Recognizing an exposed helix with a nanobody

A protein surface that mixes oily and charged groups poses a double problem. A binder must shield the nonpolar side chains from water without leaving nearby charges buried and unpaired. The site considered here, a largely helical face with an adjoining loop and strand, is such a surface. It belongs to a polymerase beta nucleotidyltransferase domain-containing protein from Fusobacteriaceae, and the binder is a 122-residue nanobody. Every structure and every effect on binding described here comes from computation, not experiment.

Target sequence: MKEIKDIILEELSEIEKEIVYIFGSYAKGEATRSSDVDIAVYSLKDYDSFDFFLKAQNISKRIKREVDLVQLKQSSTVFQKEVIENGKVIFERSAIEREKFELLVFKKYSRLNEERKKIIENYGVEL

Starting nanobody: QVQLQESGGGLVQAGGSLRLSCAASGNVSGIKAEGWYRQAPGKERELVAGILNNGDLSYADSVKGRFTISRDNAKNTVYLQMNSLKPEDTAVYYCAVFAGSGGSRYYIDDYWGQGTQVTVSS

In silico complex, binder last:
Amino acid sequence: MKEIKDIILEELSEIEKEIVYIFGSYAKGEATRSSDVDIAVYSLKDYDSFDFFLKAQNISKRIKREVDLVQLKQSSTVFQKEVIENGKVIFERSAIEREKFELLVFKKYSRLNEERKKIIENYGVEL
Amino acid sequence: QVQLQESGGGLVQAGGSLRLSCAASGNVSGIKAEGWYRQAPGKERELVAGILNNGDLSYADSVKGRFTISRDNAKNTVYLQMNSLKPEDTAVYYCAVFAGSGGSRYYIDDYWGQGTQVTVSS
Repeated sequence: MKEIKDIILEELSEIEKEIVYIFGSYAKGEATRSSDVDIAVYSLKDYDSFDFFLKAQNISKRIKREVDLVQLKQSSTVFQKEVIENGKVIFERSAIEREKFELLVFKKYSRLNEERKKIIENYGVEL
Repeated sequence: QVQLQESGGGLVQAGGSLRLSCAASGNVSGIKAEGWYRQAPGKERELVAGILNNGDLSYADSVKGRFTISRDNAKNTVYLQMNSLKPEDTAVYYCAVFAGSGGSRYYIDDYWGQGTQVTVSS
């Protein structure tokens, strides 16, 4: 049997992607055999949402679970932060570029809360 | 089960307009997405326009700016307004609905109308 990760990446092979996350209950290790699989794709390109919906259904048929498939670039900063903090990376083209993307999301999130990014970066570096 | 009733097709001159309707009935509470596909003779069926339950819209490049998909939630009806029609738009148009079946199913089922002919004369 192929792992769920392998099936997901196979079905996403046509997508030019930088990062793929699994998030939600499956990523937290709380999943049961019937738990949903939530997938976020970070791509520099915009893809058609209807095509993403159909790809999610193809994945769902193969893994026999409900699947949500989201384009992370088009999502809100709050949602991006949630995925980054609580998700698990199953694909990355470049670890350095992923780290840059994730830092940018935290910087944008801090701006929304009127907090300054340097405070966050200084604490993260010292830990 | 979802039942679909299509209407609005026909013969029209180039430059004209048509409005297709697709009324859904039966177990409509689980609808996640709706769309219009078309198939010309000798060609594969293609997505023309789609609408997700969150309101996101999709259009084929060949119809952008000419076709508009919309949904009336109260009537469970999806419309395709087709303006500036071209002979290349001649095809059988199919309404499609993607809905959760409930019960033991893990994924969305697709439901299709019988199709309505659109013929655009030059």

Numbering runs sequentially along each chain rather than following an antibody scheme. At the outset, binder K32, A33, L47, L52 and F98 gather around target F50 and F53, and binder S58 hydrogen-bonds to target D48. Binder Y106, Y107 and I108, in CDR3, lie against target Q57, K61, K64 and R65. Each round makes substitutions in the running best, initially this starting nanobody.

In the first round, G50L/F98Y is predicted to weaken binding to the target. Beforehand, binder G50 in CDR2 grazes target F50, while binder F98 in CDR3 rests on target F50, F53 and L54. The variant cannot be placed reliably. Leucine may crowd the space that glycine leaves, or the tyrosine hydroxyl may be hard to accommodate. Neither is kept.

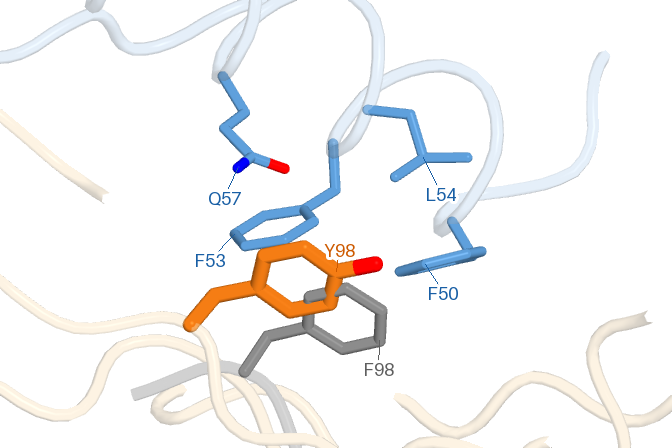
Binder F98Y beside target F50, F53, L54 and Q57, with the old side chain gray, the new one orange and target residues blue. Throughout, dashed lines are the polar contacts of just the one model drawn; the text follows the consensus of the predictions, so the two can differ.

In the V28I/F98Y variant, predicted recognition of the target is improved over the running best. Binder Y98 covers the same target F50, F53 and L54 as phenylalanine, and position 28 in CDR1 makes no lasting contact in either form. The contacts do not explain the gain, but tyrosine evidently fits, which casts suspicion on G50L in the previous round. Both substitutions are carried forward.

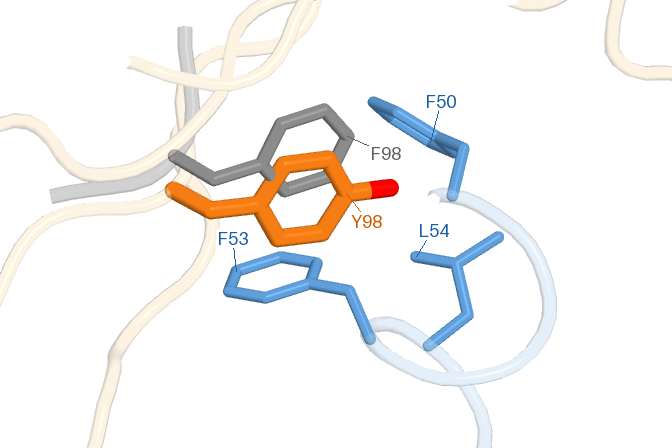
Binder F98Y with target F50, F53 and L54.

If I51L/Y98L/Y106E were made, binding would probably be severely compromised. Binder I51 and Y106 have only glancing contacts to lose, whereas Y98 lies on the target's hydrophobic patch. No dependable pose remains. Leucine may be a poor replacement for a broad ring, and the new glutamate may be repelled by target E66. The set is dropped.

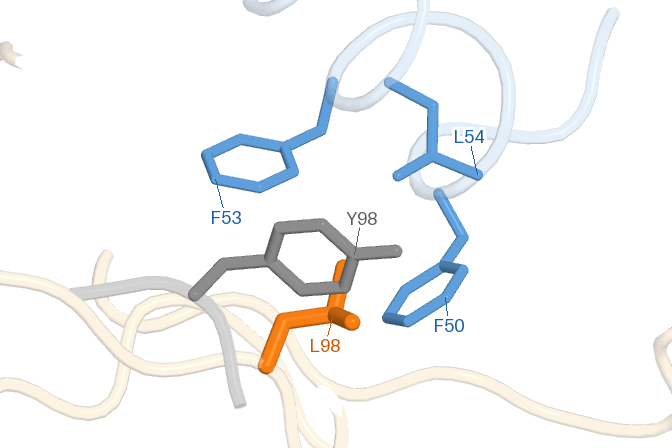
Binder Y98L with target F50, F53 and L54.

Introducing A33M/L52G/Y98F greatly decreases the predicted affinity and leaves the pose unresolved. Binder A33 in CDR1 and L52 in CDR2 both sit against target F50 and F53. Methionine adds bulk at one position while glycine strips it from the other. These are likelier causes than the return to phenylalanine, which the starting nanobody accommodates. None is retained.

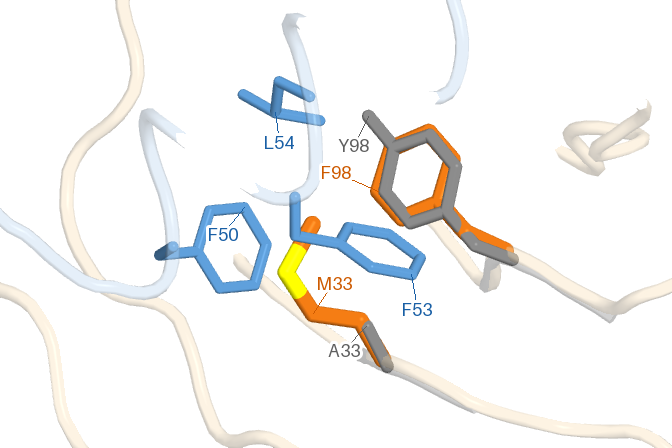
Binder Y98F and A33M near target F50, F53 and L54, with the variant overlaid on the earlier pose.

L57K/Y107I makes modelled binding little different. Binder L57 gives up a marginal contact with target D48, and the lysine forms no steady salt bridge in its place. Isoleucine at binder position 107 loses the tyrosine's contact with target K64. Both contacts appear dispensable here, and the running best stands.

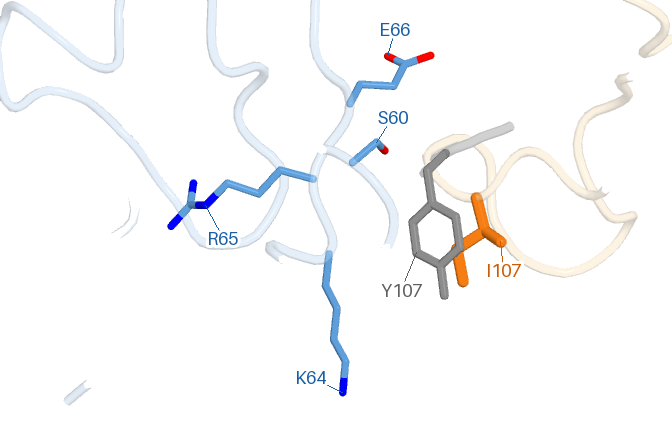
Binder Y107I with target S60, K64, R65 and E66.

What E34M/L57T/I108T does is boost predicted binding. Binder positions 34 and 57 still only brush target F50 and D48, respectively. Binder T108 keeps the isoleucine's packing against target Q57 and adds a backbone hydrogen bond to it. That bond may help, as may removing a charge beside an aromatic ring and a greasy group beside an aspartate, but their shares cannot be separated. All three are carried forward.

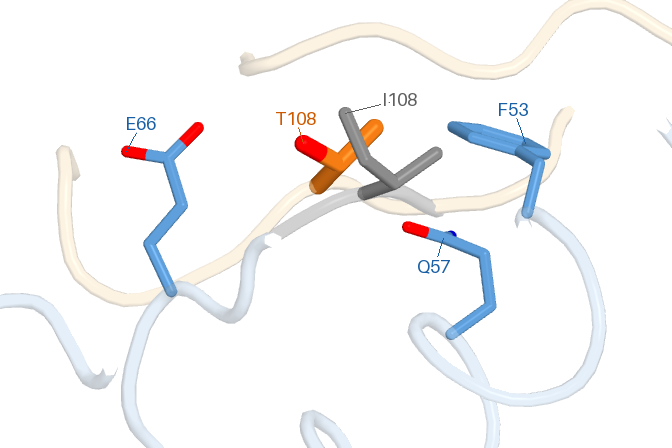
Binder I108T with target F53, Q57 and E66.

T57S/Y98E/Y106N/Y107L is predicted to weaken binding sharply, and no credible pose emerges. The running best has binder Y98 on target F53, L54 and Q57, and binder Y106 and Y107 along target S34 and K64 to E66. All these rings go at once. A carboxylate against nonpolar residues is plausibly the costliest change, since it must shed water without gaining a partner. The variant is discarded.

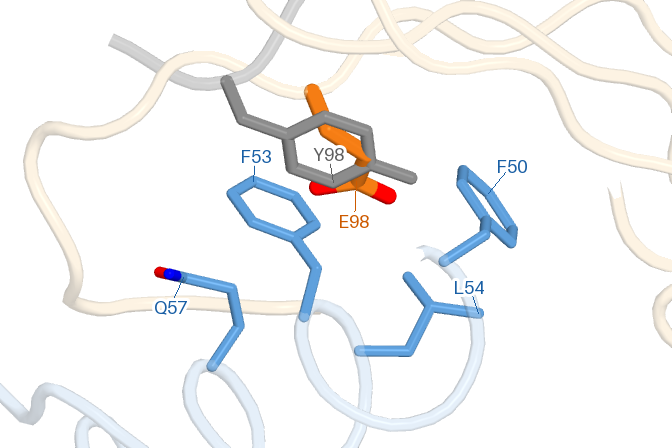
Binder Y98E with target F50, F53, L54 and Q57.

In the S29I variant, modelled recognition is better than in the running best. Neither serine nor isoleucine at this CDR1 position touches the target consistently. The effect may be indirect, perhaps through the shape of the loop. S29I is kept.

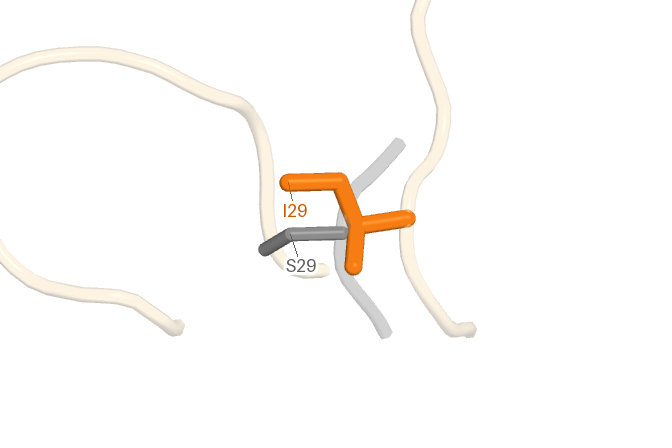
Binder S29I, with no target residue near enough to draw.

If A33V/S58M/Y106E/Y107F were made, binding would probably be badly impaired. Valine enlarges binder A33 where it meets target F50 and F53, and methionine removes the hydroxyl with which binder S58 can hydrogen-bond to target D48. The two binder tyrosines only skim the target around E66, where glutamate would add a like charge. With no reliable pose, the cause stays open, and the set is dropped.

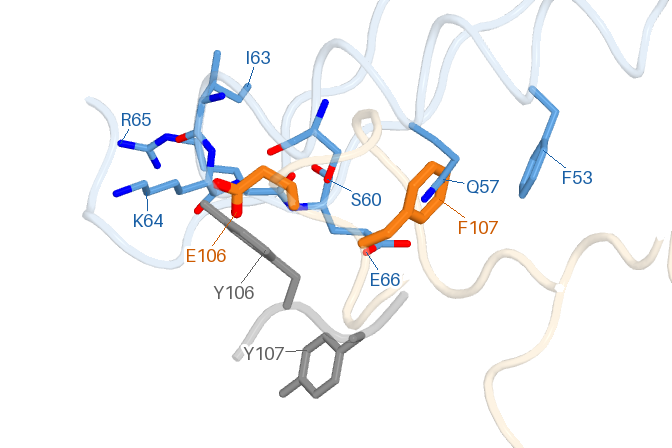
Binder Y107F and Y106E near target Q57, K64, R65 and E66, with the variant overlaid on the earlier pose.

Introducing I28V/M34Q/Y98F/D110E lowers the predicted affinity. The substituted positions keep their contacts: binder F98 still meets target F53 and L54, and binder E110 preserves the salt bridge to target K61. Elsewhere, binder T108 loses its hydrogen bonds to target E66. New ones, from binder T108 to target Q57 and binder Y106 to target S60, apparently fail to compensate. The running best is unchanged.

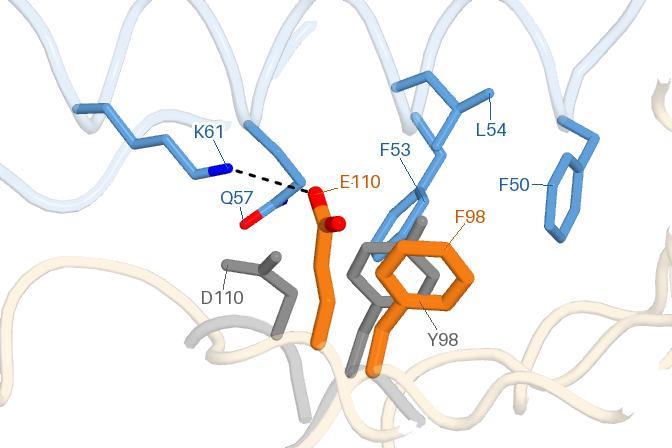
Binder Y98F and D110E with target F53, L54, Q57 and K61.

G30S makes no appreciable difference to computed binding. This CDR1 position has no steady contact before or after, so the added hydroxyl seems to have nothing to offer the target. Glycine stays.

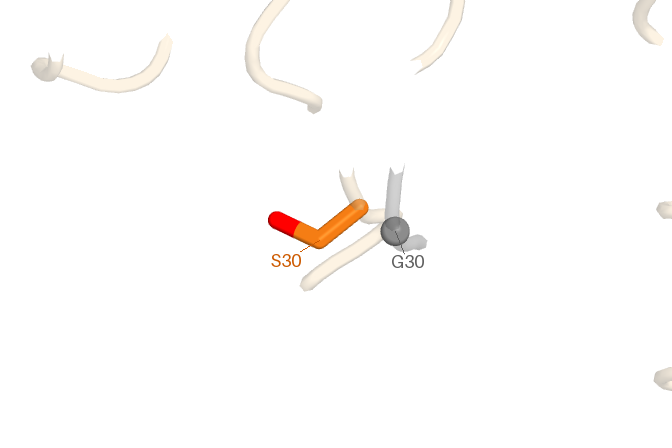
Binder G30S, with no target residue within drawing range.

What Y98G does is reduce predicted binding drastically. Removing the ring that lies on target F53 and L54 leaves no well-defined pose. Because the substitution stands alone, it identifies this side chain as a mainstay of the modelled interface, presumably because it covers nonpolar surface. Tyrosine stays.

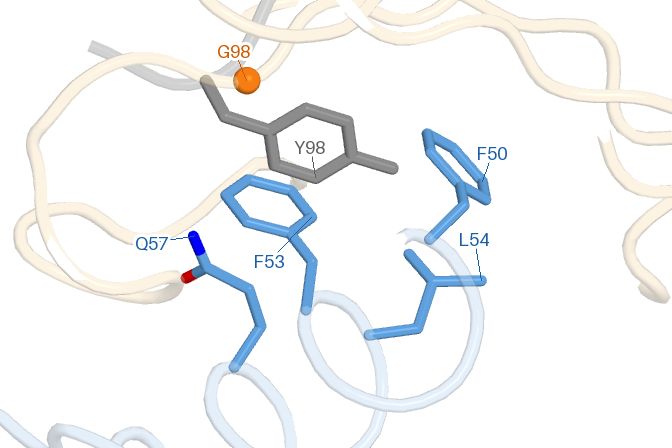
Binder Y98G with target F50, F53, L54 and Q57.

N53R/S104G is predicted to leave binding essentially unchanged. Neither binder position, one in CDR2 and the other in CDR3, engages the target steadily in either form, which may explain the indifference to charge and flexibility. The pair is not adopted.

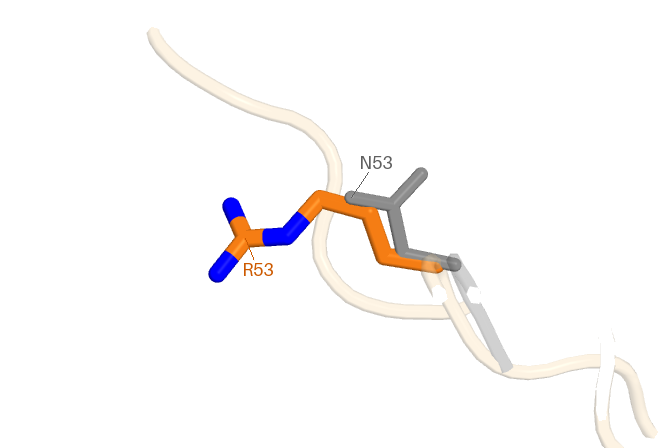
Binder N53R, with no target residue close enough to show.

In the I51L/Y106W variant, predicted recognition is poorer than in the running best. Binder position 51 still grazes target F50. Binder W106 does more than the tyrosine, lying against target K64 and R65 and making backbone hydrogen bonds with target S60 and E66. The richer contacts do not account for the decline, which might instead reflect strain from either substitution. Both are dropped.

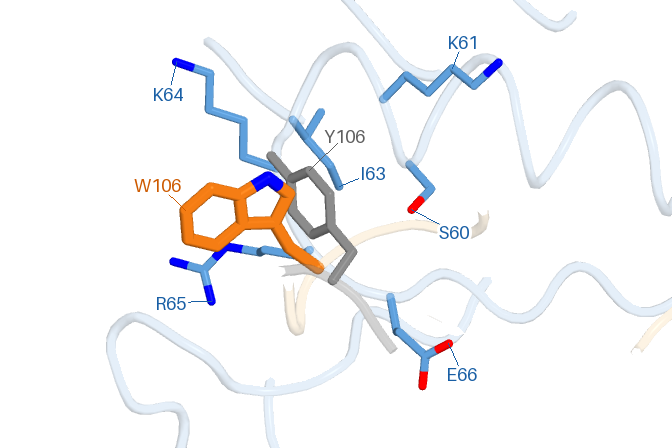
Binder Y106W with target S60, K64, R65 and E66.

If K32R/G50K/I51A/Y107N were made, binding would probably be much weaker, and the model finds no trustworthy pose. Binder K32 both leans on target F53 and pairs with target E66, a geometry that arginine may not reproduce. G50K puts a long, charged chain beside target F50, while I51A and Y107N shrink residues with only slight contacts. No single cause can be assigned, and none is kept.

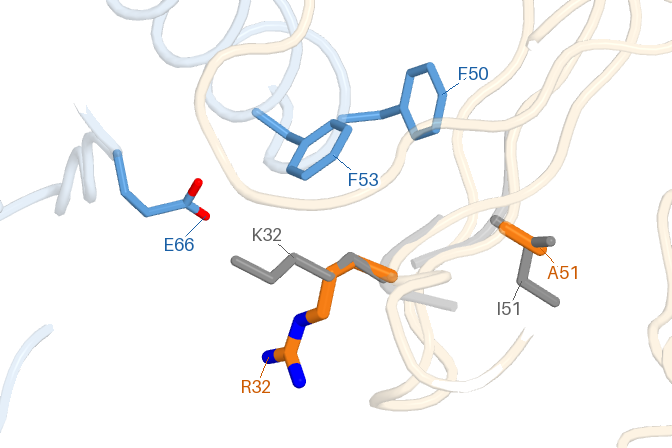
Binder K32R and I51A near target F50, F53 and E66, with the variant overlaid on the earlier pose.

Introducing G50F/Y107R decreases the expected affinity. The binder's new phenylalanine does pack against target F50, while its R107 finds no steady partner. The pose shifts, and despite new contacts, including binder Y98 with target F50, binder T108 loses its hydrogen bonds to target E66 and binder D110 its salt bridge to target K61. The added ring may lever the binder away from these polar partners. The running best stands.

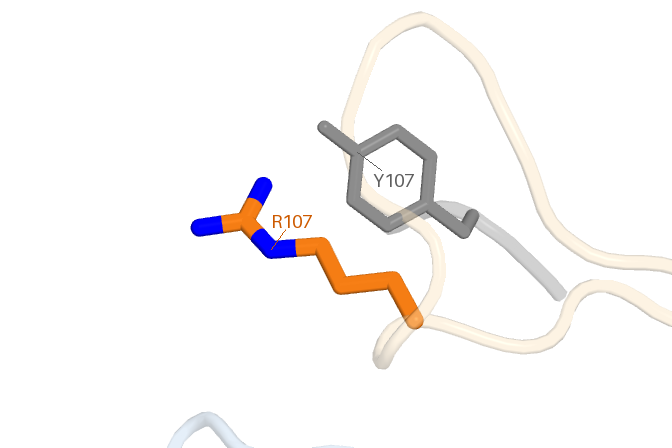
Binder Y107R, with the old binder overlaid on the new pose and no target residue near enough to draw.

N53R/G100R/R105S/D109E makes predicted binding stronger. Binder positions 53, 100 and 105 remain without steady contacts, and the longer E109 just reaches target Q57. Elsewhere, binder K32 gains a salt bridge to target D68, so the benefit may come from a subtle repositioning that no single substitution can claim. All four are carried forward.

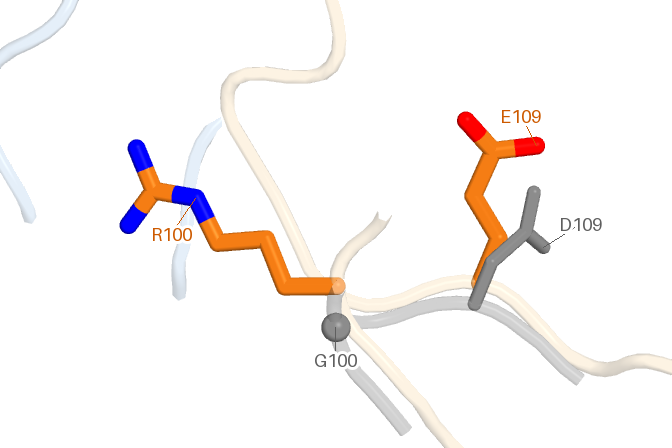
Binder D109E and G100R, with no target residue within drawing range.

What A33R/D56A does is cut predicted binding severely, leaving no reliable pose. Arginine brings bulk and charge to where binder A33 nestles against target F50 and F53. In CDR2, D56A removes the carboxylate of a residue that hydrogen-bonds to target S49. Either could be responsible, and both are rejected.

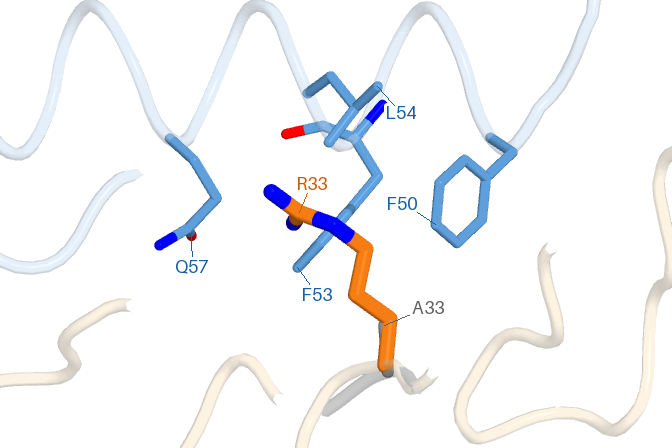
Binder A33R near target F50, F53, L54 and Q57, with the variant overlaid on the earlier pose.

The best design overall carries V28I/S29I/E34M/N53R/L57T/F98Y/G100R/R105S/I108T/D109E. It has a confidently modelled interface and is predicted to bind far better than the starting nanobody.

Final nanobody: QVQLQESGGGLVQAGGSLRLSCAASGNIIGIKAMGWYRQAPGKERELVAGILRNGDTSYADSVKGRFTISRDNAKNTVYLQMNSLKPEDTAVYYCAVYARSGGSSYYTEDYWGQGTQVTVSS

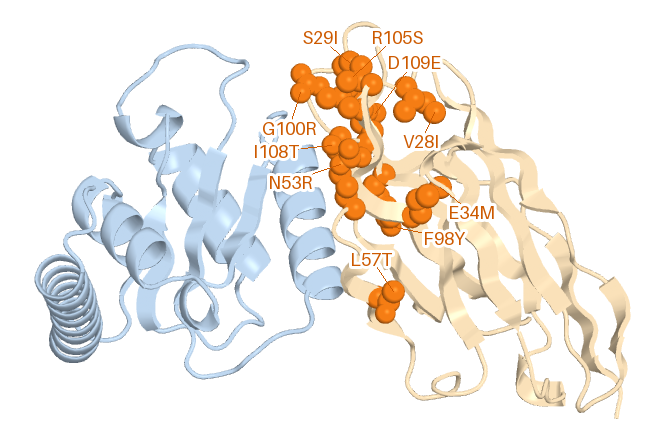
The whole final complex, with the target pale blue, the binder pale orange and side chains that differ from the start as orange spheres.

The predictions favor a close nonpolar fit around target F50, F53 and L54. The firmest requirement is an aromatic ring at binder position 98, where tyrosine and phenylalanine both fit and variants with leucine, glutamate or glycine fare very poorly. Binder L47 and L52 complete the cover, with small residues at binder positions 33 and 50. Every variant that enlarges either of those two has weaker predicted binding, although always alongside other substitutions.

Around this core, the predictions favor matched polar partners: binder K32 with target E66 and D68, binder D56 and S58 with target S49 and D48, binder T108 with target Q57 and E66, and binder D110 with target K61. Tyrosine remains preferred at binder position 106, while position 107 seems more forgiving. They argue against placing charge on the hydrophobic patch, and against gaining a contact at the expense of this polar rim.